Target, a bacterial acyl carrier protein: MTSVRDCVKDYISENFLMGLKDTALTDDASFLDLGIIDSTGVIELIAFLEERYGIRVEDAEMTPENLDSLDAIEQFITRKTFRRASSMTA

Starting minibinder, 92 residues: SRRERREFAVARALRRLLEFDTREEMVREIIRGIEEEELTAGQALQFIRDFVNLLRQKGGSPEDAEYFERIYQAARAGESAEEIIEVLRAHL

Predicted complex (target, then binder):
Amino acid sequence: MTSVRDCVKDYISENFLMGLKDTALTDDASFLDLGIIDSTGVIELIAFLEERYGIRVEDAEMTPENLDSLDAIEQFITRKTFRRASSMTA
Amino acid sequence: SRRERREFAVARALRRLLEFDTREEMVREIIRGIEEEELTAGQALQFIRDFVNLLRQKGGSPEDAEYFERIYQAARAGESAEEIIEVLRAHL
Repeated sequence: MTSVRDCVKDYISENFLMGLKDTALTDDASFLDLGIIDSTGVIELIAFLEERYGIRVEDAEMTPENLDSLDAIEQFITRKTFRRASSMTA
Repeated sequence: SRRERREFAVARALRRLLEFDTREEMVREIIRGIEEEELTAGQALQFIRDFVNLLRQKGGSPEDAEYFERIYQAARAGESAEEIIEVLRAHL
């Protein structure tokens, strides 16, 4: 079973880690601080997450706290999918 | 961090630009972004270049990319954000 963290790590490795070694990308490392992603890369990453997990990322949710590390993305996806389930119940 | 928040604000601005129907509105929004974020000349040029690259990606508009590429080339000599904004305003 592929976790959110492993799925995103693979995506980052294949699309943004040209010439970088895996050991620099720890679970809490900032993609922006590492220089592996820029503003257009953020847009591409968001499109990937939206398609893969069936969510919409609102403008207000486009923040480092939600999206700038493997840990942040995992927590964000968990919240987005849990919150949708909660809002569907009466 | 504040630097990270700025990069995400740039990403939001780029994604929002794709929602406008006209080049005039896109140019106006670029100007507002440069002013609100207090971008340097280099940052402003990078923002325009990033938008051109975004327009060239799959699902983008090659015609709009060419239009903004010409603006980028005209603005490259700008030494200040104000000079770059002047180039942008000439296209309104």

The site was a hydrophobic patch (target L32, V42, I43, M62, P64 and L67) with an acidic rim. Binder helix 1 lay across it, with F8 on the patch and R12, R15 and R16 near target D59. Binder helix 3 reached target I43 and E44. All structures and binding outcomes here were computed, and none was measured.

## Variant 1

F to Y at position 8 was annotated as preserving predicted affinity. Binder Y8 kept the ring's contacts with the patch and added a hydrogen bond to target D68, with no evident benefit. The starting design remained the incumbent.

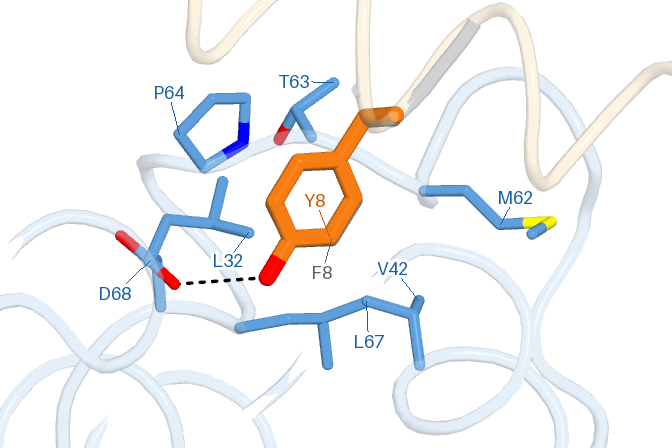
F to Y at position 8 (old side chain gray, new orange) among target residues in blue, including L32, M62 and D68. The close-ups each come from a single predicted structure, whose polar contacts are dashed; only those that persist from model to model count as bonds in the text.

## Variant 2

Within the binder, R to L at position 12 left predicted affinity about the same and was not kept. Leucine still lay against target D59 and M62, so the lost hydrogen bond to the M62 backbone appeared dispensable.

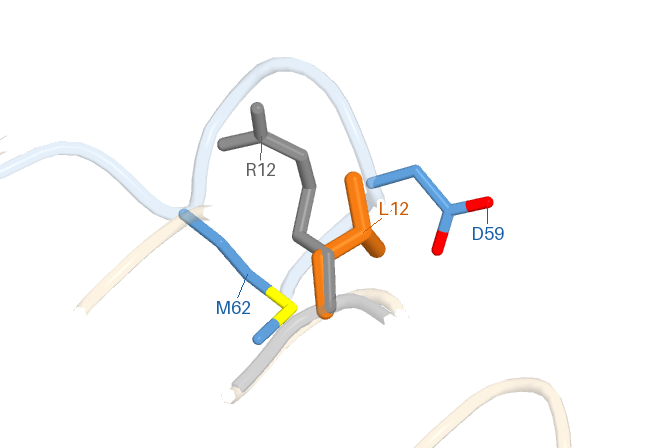
R to L at position 12, with target D59 and M62.

## Variant 3

R to I at position 5 and Q to Y at position 57 were evaluated together, and the computed call was neutral. A salt bridge to target E65 and a hydrogen bond to target E44 disappeared. Binder L54 and K58 met target T40 and E44, respectively, perhaps compensating. The incumbent stayed.

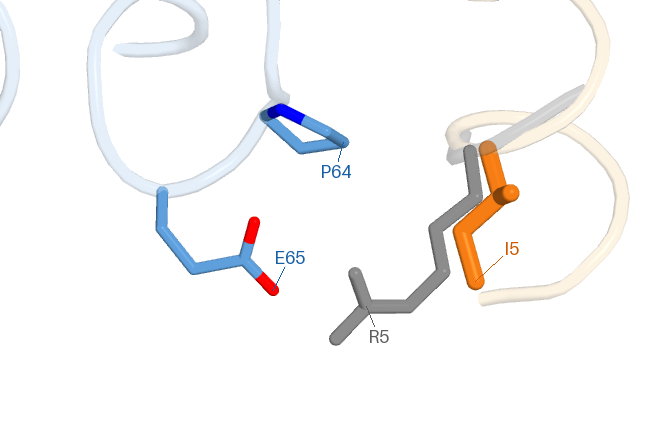
R to I at position 5, with target P64 and E65.

## Variant 4

Swapping E to T at position 4, A to N at 11, R to I at 12 and R to T at 15 gave a far weaker predicted binder, which was dropped. No reliable pose emerged. Crowding where binder A11 had met target S39 and V42, or losing binder R15's salt bridges, could have contributed.

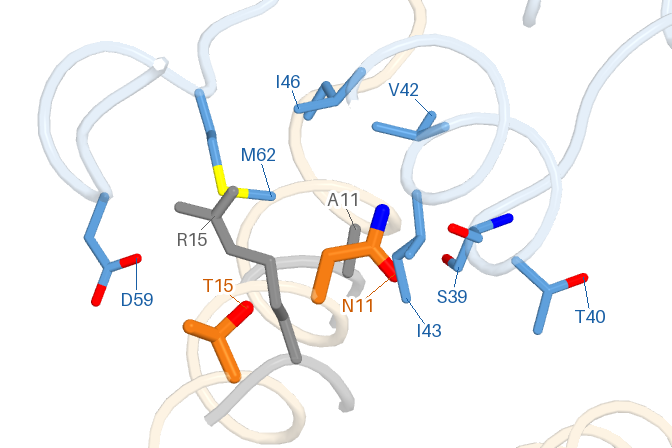
R to T at position 15 and A to N at 11, laid onto the earlier pose, with target S39, V42 and D59.

## Variant 5

The variant with E to R at position 4, R to E at 5, L to F at 14 and I to M at 48 was annotated as lowering predicted affinity and was discarded. Binder R4 gained a salt bridge to target D68, while position 5 lost its bridge to target E65. Binder F14 still touched target I43, and binder M48 made no lasting contact. These changes did not clearly explain the decline.

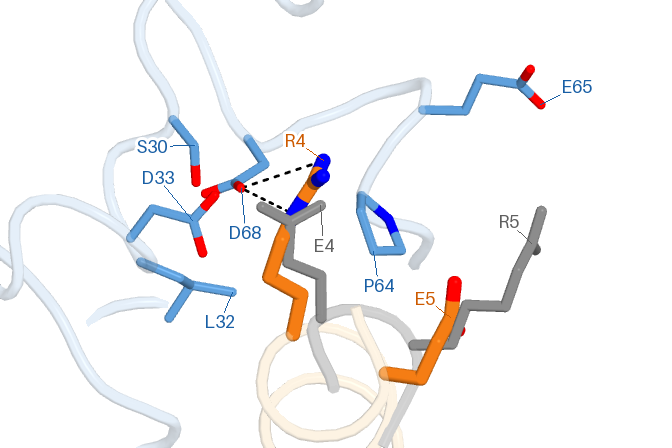
E to R at position 4 and R to E at 5, with target P64, E65 and D68.

## Variant 6

Changing R to H at position 12 and R to Q at 15 sharply decreased predicted affinity, and the incumbent stood. The binder could not be placed confidently. Since position 12 had tolerated leucine, the likelier cause was losing binder R15's salt bridges to target E50 and D59, though neither mutation was tested alone.

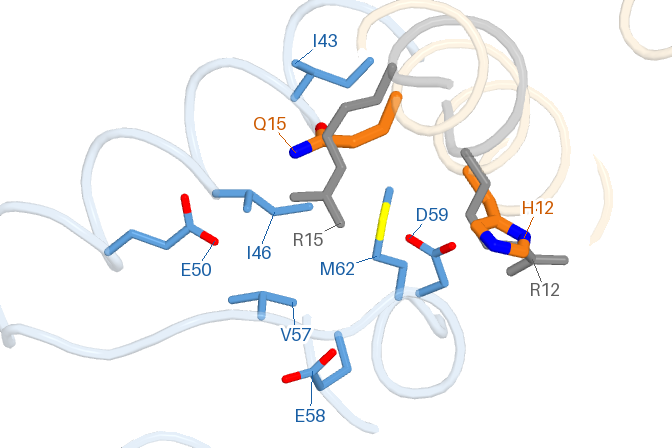
R to Q at position 15 and R to H at 12, with target E50, D59 and M62.

## Variant 7

F to L at position 8 received a neutral computed call and was not adopted. Leucine lost target L67 and D68 but covered the rest of the ring's footprint, while binder S1 and E4 picked up contacts with target D33. An aromatic ring thus seemed optional.

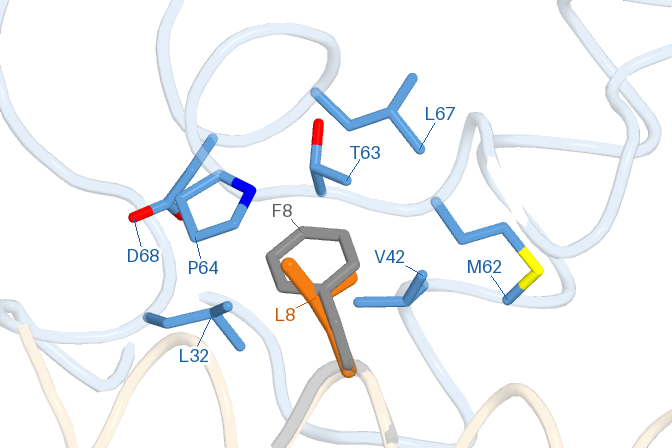
F to L at position 8, with target L32, V42, M62 and L67.

## Variant 8

Swapping E to R at position 4, F to L at 8, R to E at 15 and D to E at 50 left a much weaker predicted binder, with no trustworthy pose. Binder E15 would have faced target E50 and D59, making repulsion a plausible cause. Nothing was carried forward.

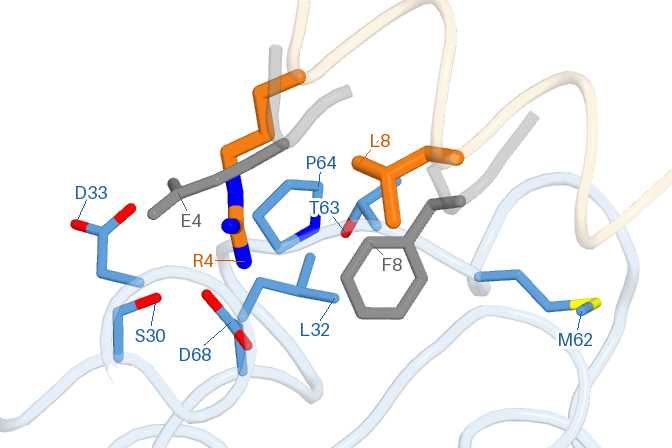
F to L at position 8 and E to R at 4, laid onto the earlier pose, with target L32, P64 and D68.

## Variant 9

F to Q at position 8 with D to T at 50 was annotated as greatly lowering predicted affinity and was rejected. The binding mode became uncertain. Binder D50 had only grazed target T40, so suspicion fell mainly on polar glutamine facing the hydrophobic patch.

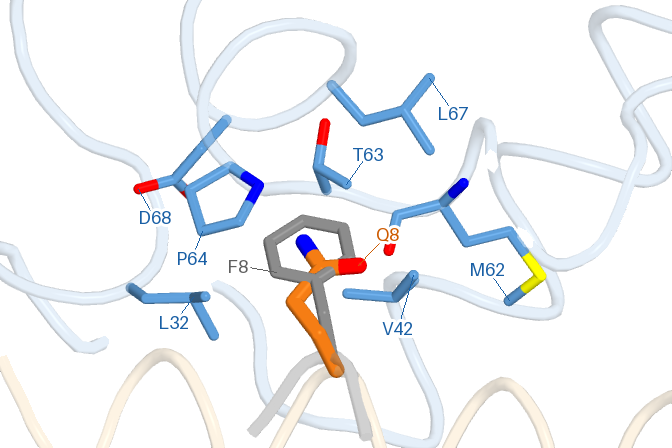
F to Q at position 8, with target L32, V42 and M62.

## Variant 10

Within the binder, D to H at position 50 increased predicted affinity, giving a new incumbent. Where aspartate had skimmed target T40, histidine rested on T40 and E44 and hydrogen-bonded to the latter. These contacts, and removing a negative charge near an acidic surface, probably outweighed binder L54's separation from target I43.

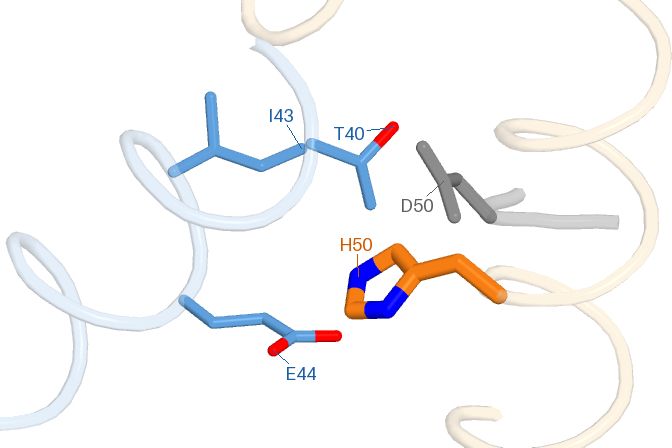
D to H at position 50, the old binder laid onto the new pose, with target T40, I43 and E44.

## Variant 11

R to H at position 3 was evaluated, and the predicted effect was unfavorable. Binder R3 had made no persistent contact, and H3 only brushed target L32. Farther away, binder H50 traded its contacts with target E44 for a hydrogen bond to target T40, possibly explaining the loss. R3 was retained.

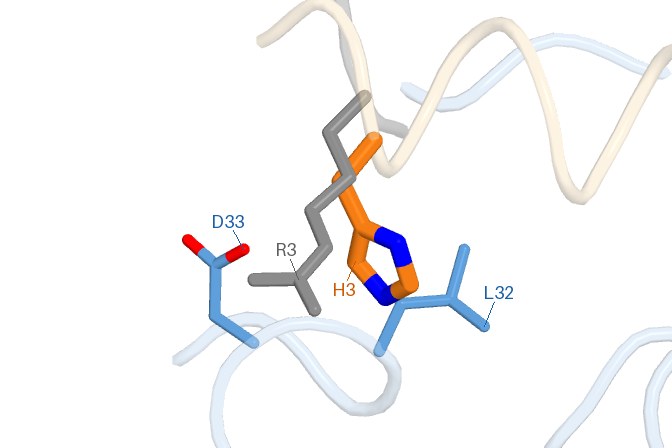
R to H at position 3, with target L32 and D33.

## Variant 12

Swapping R to E at position 5, E to A at 7, Q to K at 46 and H back to D at 50 produced a stronger predicted binder, which became the incumbent. Binder K46 formed a salt bridge with target D38, as did binder K58 with target E44. Binder A7 lost the side-chain hydrogen bond to target S39 but kept the backbone one. The new charge pairs may have outweighed losing the bridge to target E65 and placing binder D50 near target D38, but no mutation could be credited alone.

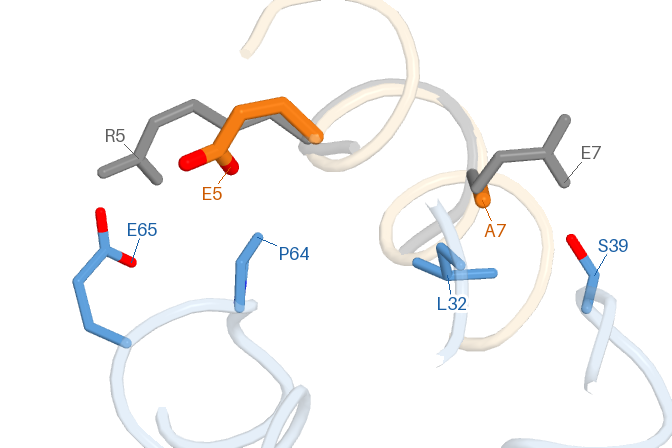
E to A at position 7 and R to E at 5, with target L32, S39, P64 and E65.

## Variant 13

The variant with R to Y at position 3, F to N at 8, R to F at 12 and K to F at 46 was annotated as far lower in predicted affinity and was set aside. It had no dependable pose. The incumbent's R3 and K46 had paired with target D33 and D38, and removing those charges while making position 8 polar probably compounded the damage.

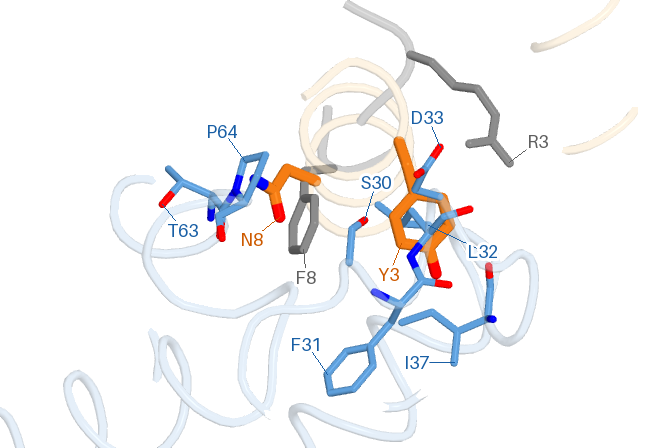
F to N at position 8 and R to Y at 3, laid onto the earlier pose, with target L32, D33 and P64.

## Variant 14

Changing E to R at position 4 and R to I at 6 raised predicted affinity, and both mutations entered the incumbent. Binder E4 had sat near the like charges of target D33 and D68. Arginine gave up a hydrogen bond to target S30 but formed a salt bridge with D68. Position 6 stayed off the interface, so charge reversal seemed the likelier cause, although it had not been enough in variants 5 and 8.

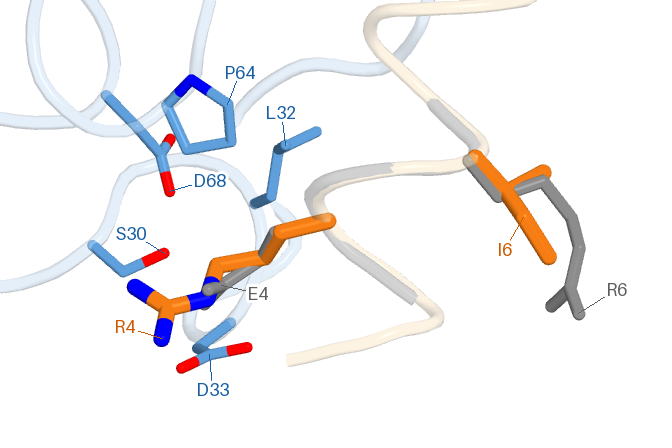
E to R at position 4 and R to I at 6, with target S30, D33 and D68.

## Variant 15

L to M at position 14 drew an unfavorable computed call, and leucine stayed. Methionine kept target I43 and added S39, but binder D50 and L54 both came off target T40. The longer side chain may have disturbed the seating of helix 3.

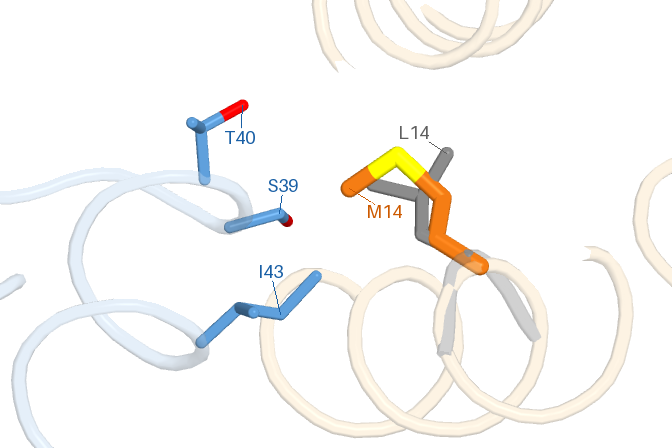
L to M at position 14, with target S39, T40 and I43.

## Variant 16

Swapping S to N at position 1, R to Y at 3, F to S at 8 and Q to R at 57 left a far weaker predicted binder, which was not kept. Binder S8 reached only target P64, and binder Y3 lacked the salt bridge to target D33. A new bridge from binder R57 to target E44 apparently could not compensate.

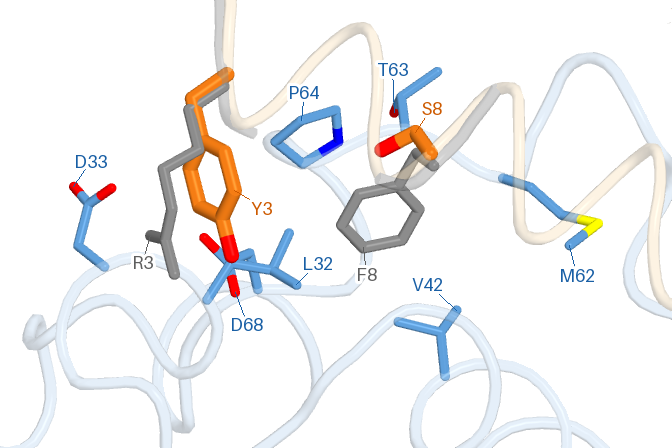
F to S at position 8 and R to Y at 3, with target L32, D33 and P64.

## Variant 17

R to N at position 4, V to Q at 10, D to H at 50 and Q to Y at 57 were together annotated as strongly lowering predicted affinity, so the incumbent held. Binder N4 made hydrogen bonds but lost target P64 and the salt bridge to target D68. Binder Q10 scarcely reached target S39, where valine had packed. Binder H50 met target T40 without its earlier bond to E44, suggesting that its benefit depended on context.

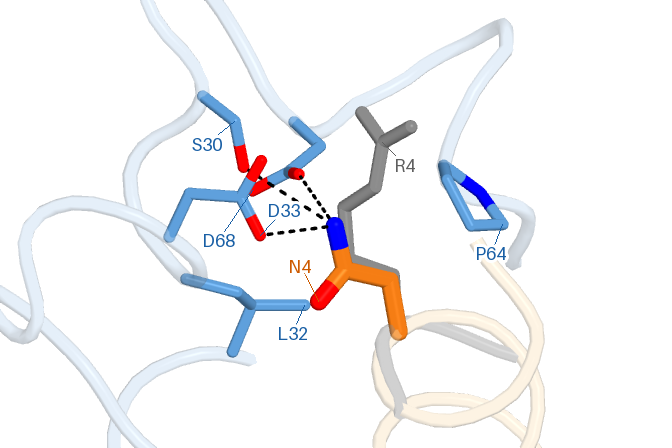
R to N at position 4, with target S30, D33, P64 and D68.

## Variant 18

Within the binder, G to I at position 33 and V to I at 87 left predicted affinity essentially unaltered. These positions, in helices 2 and 5, made no stable target contact before or after. Neither mutation was kept.

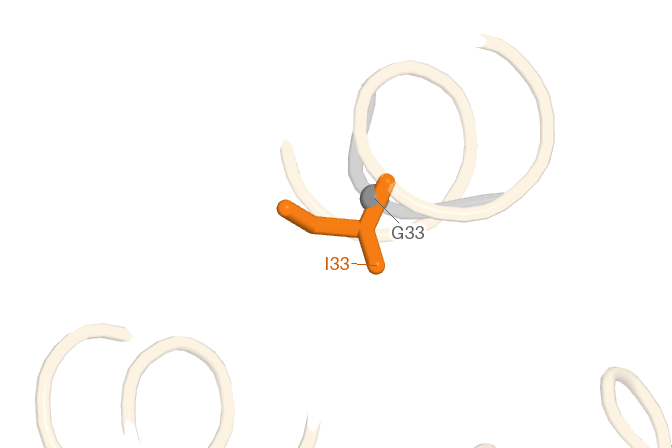
G to I at position 33, with no target residue near enough to draw.

## The resulting design

The best design overall was variant 14: SRRREIAFAVARALRRLLEFDTREEMVREIIRGIEEEELTAGQALKFIRDFVNLLRQKGGSPEDAEYFERIYQAARAGESAEEIIEVLRAHL

It carried E to R at position 4, R to E at 5, R to I at 6, E to A at 7 and Q to K at 46. Its interface was confidently modelled, and its predicted binding was far better than that of the start.

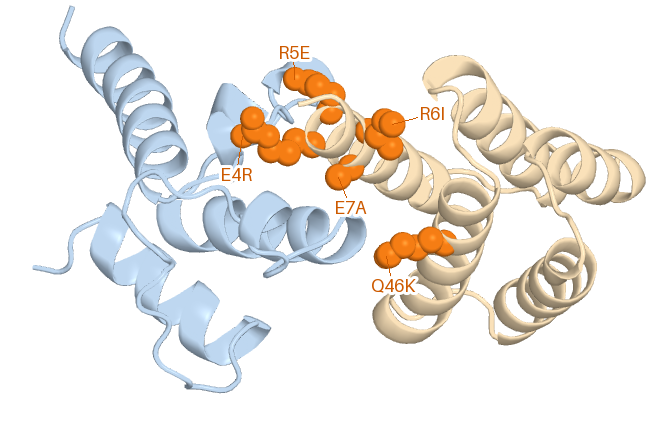
The final complex, target pale blue and binder pale orange, with side chains that differ from the start as orange spheres.

The predictions favored a hydrophobic center on binder helix 1. Position 8 accepted F, Y or L against the target's L32, V42 and M62 patch. Alanines at 7 and 11 and valine at 10 sat against target S39, and leucine was preferred to methionine at 14, over target I43.

Around that center, the predictions favored positive charges: binder R3, R4 and K46 faced target D33, D68 and D38, respectively, binder R15 faced target E50 and D59, and binder R16 also reached D59. Position 12 tolerated leucine, and histidine at 50 helped when it reached target E44. They argued most against a polar residue at 8 or replacing R15: every such variant fared far worse, although each carried other mutations too.